Interviewer: The target is a YhcH/YjgK/YiaL family protein from Eubacteriales: MIVDRIEYAAEYADRLPHLADALEAIRKEPDMSPDKHYFTGGYVMRQTGMTKPVKDAAFETHREYIDVFILAEGKETVLWNRLENMEETAPYDPAKDKLALKGAGSQLEMQPGMFCALFPSDAHAPCRHPEGQEPAPYVKYVVKLKI

The starting minibinder is: QSSKEEIKYEMEQLMKIYQKLQRELQQAANNGGGSEQEQEEIKKKMKEIFSMMVKLFMLLLKQ

This is the structural model for those sequences.
């Protein structure tokens, strides 16, 4: 997993192919719809929502795409663990590129201007808030980079 | 006029340079021979351009 501020993302360029093309797609249409917006090497979606508790969060990972979350507004907690520490709860779904998992994870607190990159070995549960915190709104770009 | 519009314009110019370098990288990859050193030099330039782009992108996210 990579975690940093977006202004340092070029340090990871060799691990994140076409991330520059994703940022250009966002520059052209920062208020893009939540649908998939394609660029060379992947697609990007603008997601808005309210956080949910970390308790009972379902984990997932992907095999064909790298997830890159760029937090634009609000906050979110992303739960993370190594895939080998997780239990599979369903067979891999190739139509959704989704491996459903359960287990426990470390809490990563995302602030506006941060990004994280999640590879196939990175089991994650996004859009969370810590126990005792109220649901909070967020705006993020979810980038999918084809492996 | 606005600083936001200036940032968007600068990012657009940097992206044009980046795209030109992407095409040069693909051409170097297809040609063989000493292309490994040529590819590394092109990748270094692309990383420099991308570094400038992400700093401007961060400024756009602030407002």

Designer: Every structure and effect here is a computed prediction, unconfirmed by experiment.

Interviewer: The first step is F to H at binder position 57, where phenylalanine rests against the target's I6, L23 and I26. What happens?

Designer: The replacement is predicted to be severely deleterious, and no reliable binding pose emerges. Histidine is probably too polar for this hydrophobic patch.

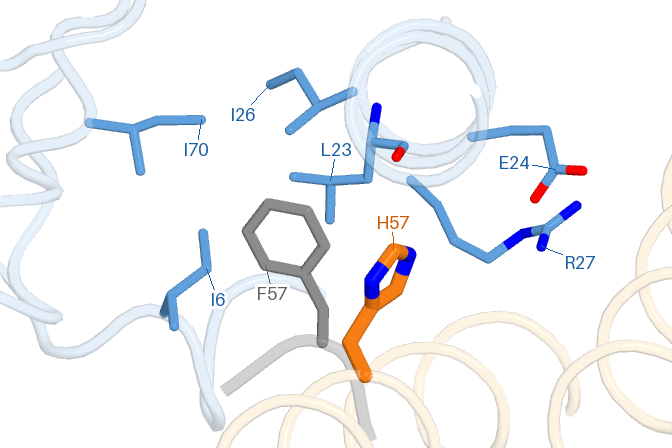
F to H at position 57 near target I6, L23 and I26, with the old side chain gray, the new one orange and target residues blue. Here and below, any dashes link polar atoms that lie close in one sampled model; a bond that most other predictions lack is treated as absent in the text.

Interviewer: What about V to W at position 54, which touches the target's E7?

Designer: That is a far poorer predicted binder, again without a dependable pose. There may be no room for so large a ring.

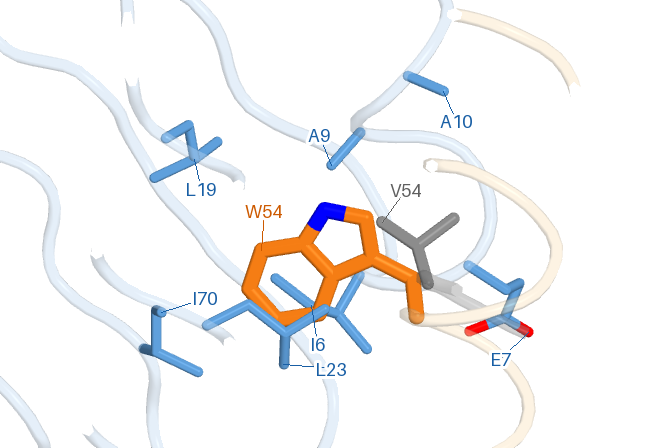
V to W at position 54, near target I6, E7 and A10.

Interviewer: And V to A at position 54, beside the same E7?

Designer: This is a much better predicted binder and becomes the parent. Alanine still touches E7, and the binder's F50 gains target A9. A small side chain probably lets the second helix sit closer.

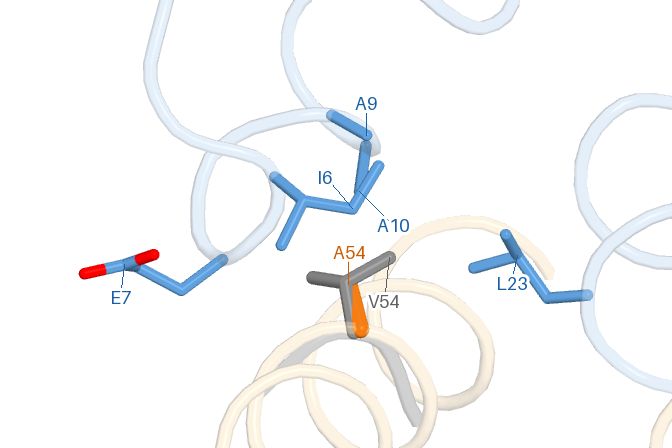
V to A at position 54, near target E7, A9 and A10.

Interviewer: Next come E to D at position 12 and A to V at position 54. The old residues touch target R27 and E7, respectively.

Designer: Together they are predicted to destabilize the complex greatly. D12 forms a salt bridge with R27 but nears the target's like-charged E24. V54 keeps E7, while binder K8 loses R27 and F57 loses I6. Restoring valine is the likely cause, given the previous step, though aspartate may contribute.

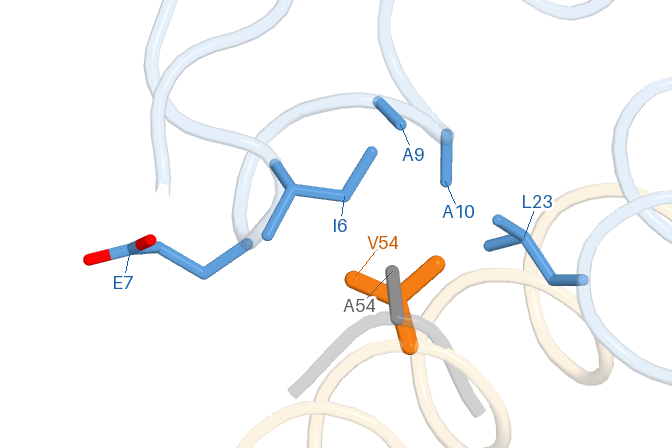
A to V at position 54, near target I6, E7 and A10.

Interviewer: How does S to A at position 51 fare? The serine only grazes target E7 and A10.

Designer: It is predicted to be neutral, so the parent stays. Alanine makes the same faint contacts, suggesting the hydroxyl adds little.

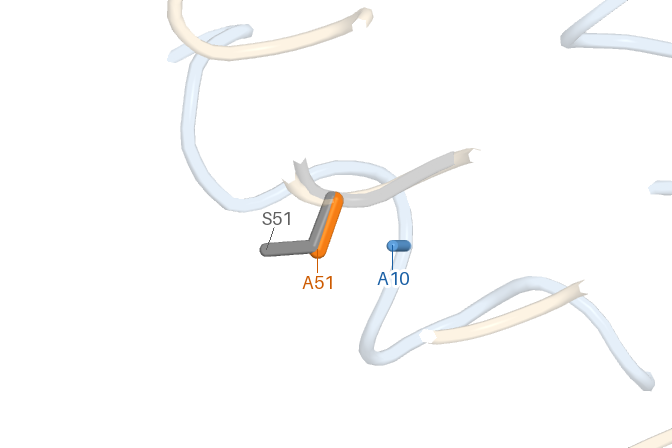
S to A at position 51, near target A10.

Interviewer: Take L to K at position 60, where leucine lies against target R27.

Designer: The prediction is that this is very harmful. Lysine finds no lasting partner and binder K8 loses R27, although E12 gains a salt bridge to it. A positive charge may be unwelcome so near that arginine.

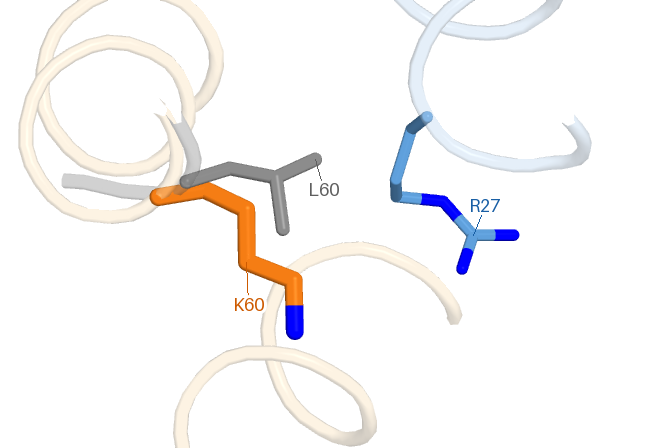
L to K at position 60, near target R27.

Interviewer: K8 also leans on target R27. What does K to R at position 8 do?

Designer: It is predicted to be harmless, but no improvement. Arginine hydrogen-bonds to R27's backbone while approaching its positive charge, effects that may cancel. Binder L60 loses R27 too, so that loss alone probably doesn't explain the previous step.

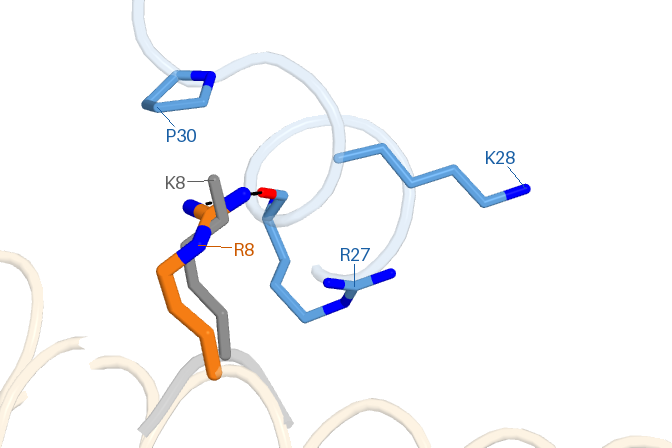
K to R at position 8, near target R27, K28 and P30.

Interviewer: What about F to H at position 57 now that the parent carries A54? The phenylalanine still touches target I6, L23 and I26.

Designer: Again it is predicted to be strongly deleterious. Histidine keeps L23 and I26 but misses I6, while binder L61 gains target A72 and L60 loses R27. Both backgrounds suggest this patch needs a nonpolar partner.

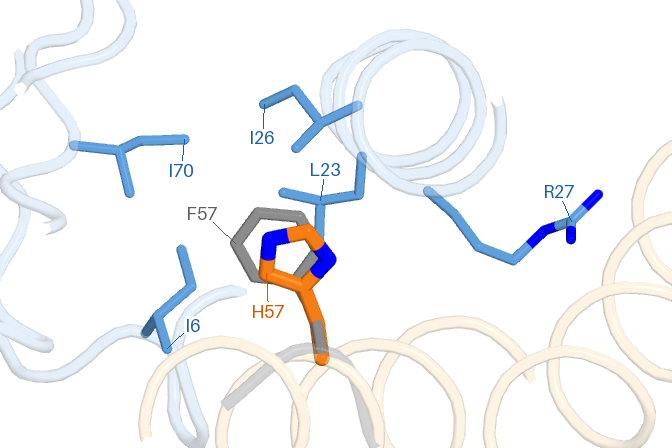
F to H at position 57, near target I6, L23 and I26.

Interviewer: Now F to L at position 50, with M to L at position 58. F50 covers target A9, A10, A13, L19, A20 and L23, and M58 meets I6, E7 and G113.

Designer: The pair is predicted to be beneficial and joins A54 in the new parent. L50 keeps only A10 and A20, and L58 keeps I6 and E7. However, binder M53 gains target A20, K55 gains E7 and F57 gains I70. The leucines may let their neighbours settle in, but neither can be credited alone.

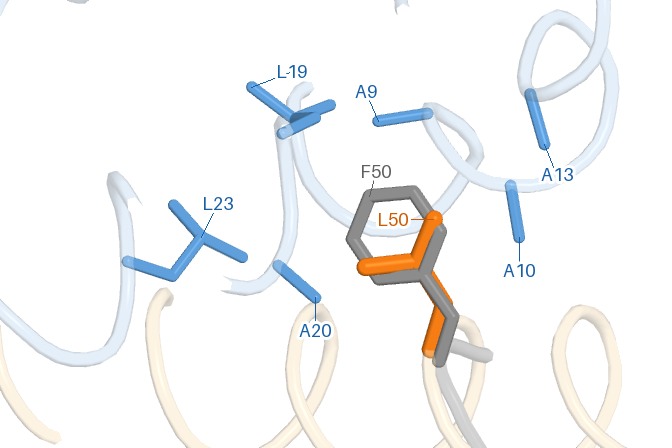
F to L at position 50, near target A10, A20 and L23.

Interviewer: Consider G to K at position 34, in the loop, with E to L at position 36, in the second helix. Neither has a persistent target contact.

Designer: They are predicted to be neutral and aren't kept. The new residues don't engage the target either, which likely explains it.

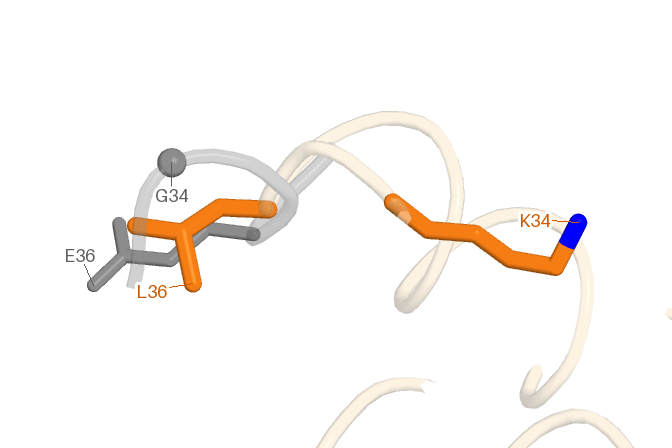
G to K at position 34 and E to L at position 36, with the old binder overlaid on the new pose and no target residue close enough to draw.

Interviewer: And K to R at position 62, where lysine has no regular target partner?

Designer: Predicted binding hardly changes. Arginine approaches the target's R5, but the like charges apparently cost little, perhaps because they are exposed to water.

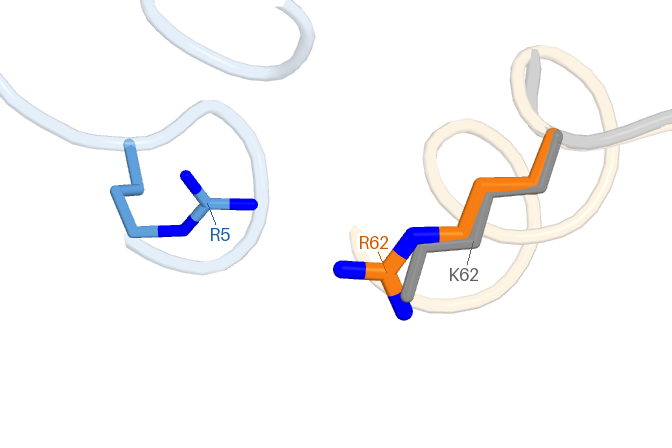
K to R at position 62, near target R5.

Interviewer: K47 touches target A13 and forms a salt bridge with D14. What comes of K to R at position 47?

Designer: This replacement is predicted to be harmless, and the parent stands. Arginine retains A13 but loses the bridge, which therefore seems dispensable.

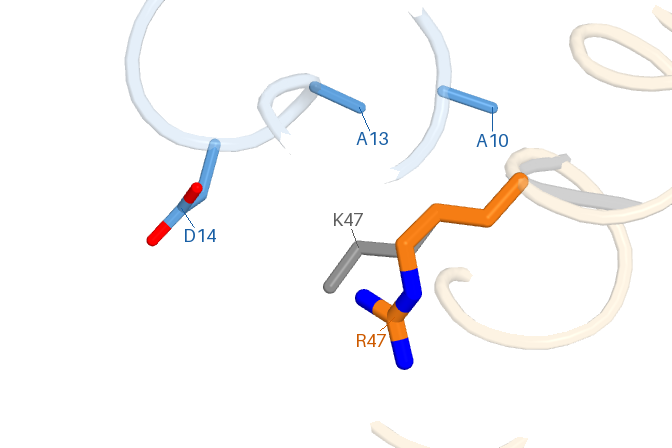
K to R at position 47, near target A10, A13 and D14.

Interviewer: How about L to Y at position 61, where leucine nestles against target A72 and Y141?

Designer: It gives a much poorer predicted binder. Tyrosine touches I26, P30 and Y141, even hydrogen-bonding to Y141, but leaves A72, and binder A54 loses target E7. The bulky ring may lever the helix out of place.

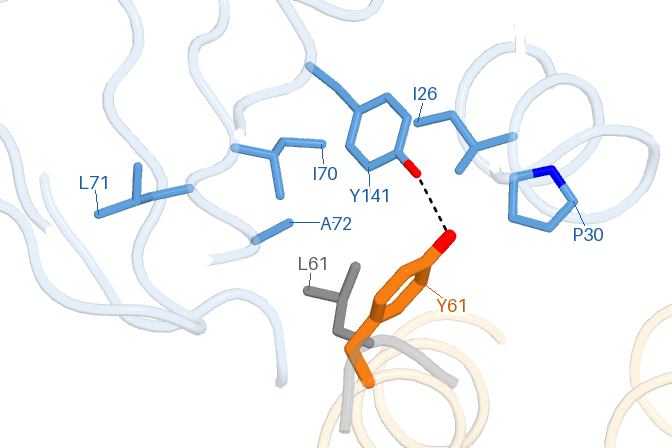
L to Y at position 61, near target I26, P30, A72 and Y141.

Interviewer: The next step combines M to K at position 53 with L to V at position 61. M53 touches target A20, and L61 touches A72 and Y141.

Designer: The combination is predicted to destabilize the complex sharply. K53 meets target L23 and forms a salt bridge with E24, but nears the positive R27. V61 keeps only Y141. Binder L60 gains P30, while A54 and L58 lose E7, and Q22 loses its hydrogen bond to D21. Either the added charge or the shorter side chain could be responsible.

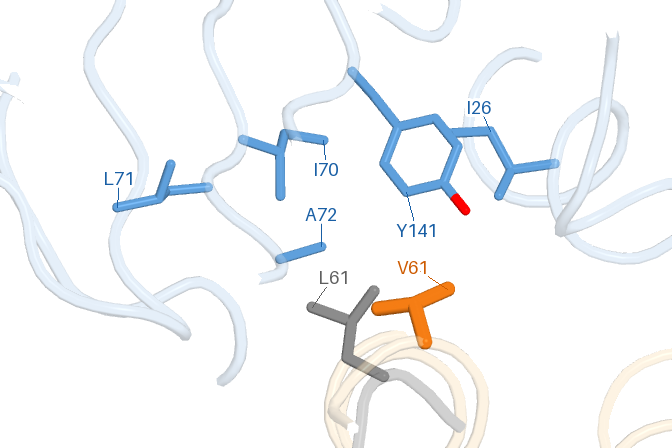
L to V at position 61, near target A72 and Y141.

Interviewer: And L to I at position 61 alone, starting from those contacts with A72 and Y141?

Designer: That is predicted to be neutral, so leucine stays. Isoleucine holds A72 but not Y141, and binder Q22 and M53 lose their contacts with D21 and A20. Similar size and hydrophobicity may be what matters here.

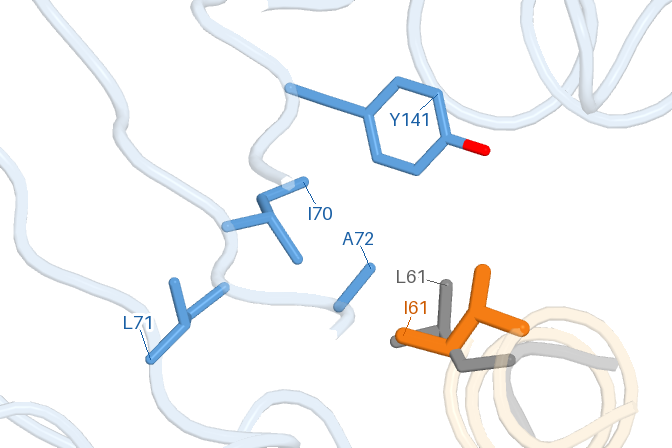
L to I at position 61, near target A72 and Y141.

Interviewer: What of E to R at position 10 with K to R at position 44? Neither consistently touches the target.

Designer: The result is neither a better nor a poorer predicted binder. Both arginines stay clear of the target, and binder K47 loses its bridge to D14, again at no evident cost.

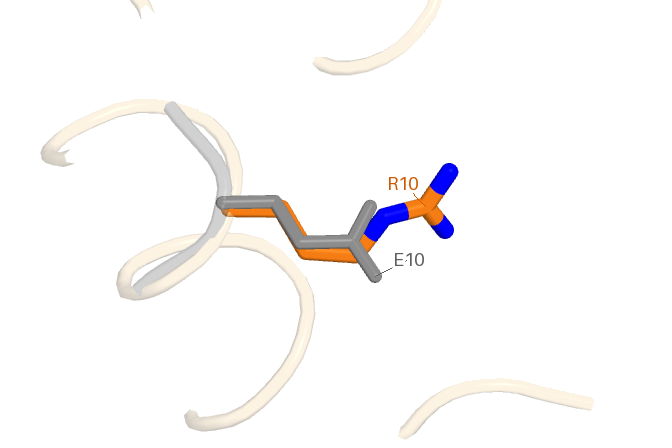
E to R at position 10, with no target residue close enough to draw.

Interviewer: Which design is best overall?

Designer: The parent carrying V to A at position 54, F to L at position 50 and M to L at position 58. It is a far better predicted binder than the start, with a confidently modelled interface: QSSKEEIKYEMEQLMKIYQKLQRELQQAANNGGGSEQEQEEIKKKMKEILSMMAKLFLLLLKQ

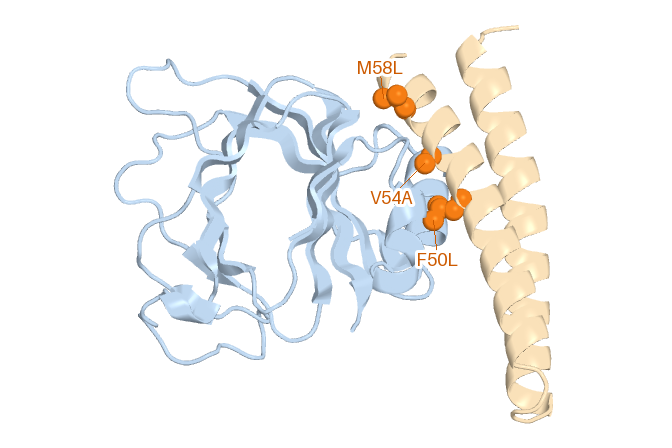
The final complex, with the target pale blue, the binder pale orange and side chains that differ from the start as orange spheres.

Interviewer: What does this target want from a binder?

Designer: The predictions favor a close-fitting, largely nonpolar face on the second helix. That means tiny alanine at position 54 beside target E7, and phenylalanine at 57 against I6, L23, I26 and I70. They favor leucines at 50 and 58, judged as a pair, and leucine or isoleucine at 61 by target A72. On the first helix, K8, M11 and E12 meet target R27, while M15, Y18 and Q22 cover the area around A20 and D21, though most of these are untested.

The predictions argue against bulk at 54, histidine at 57, lysine at 60, tyrosine at 61, and lysine at 53 combined with valine at 61. Peripheral charge changes make little difference, and a new hydrogen bond or salt bridge does not appear to make up for a poorer fit.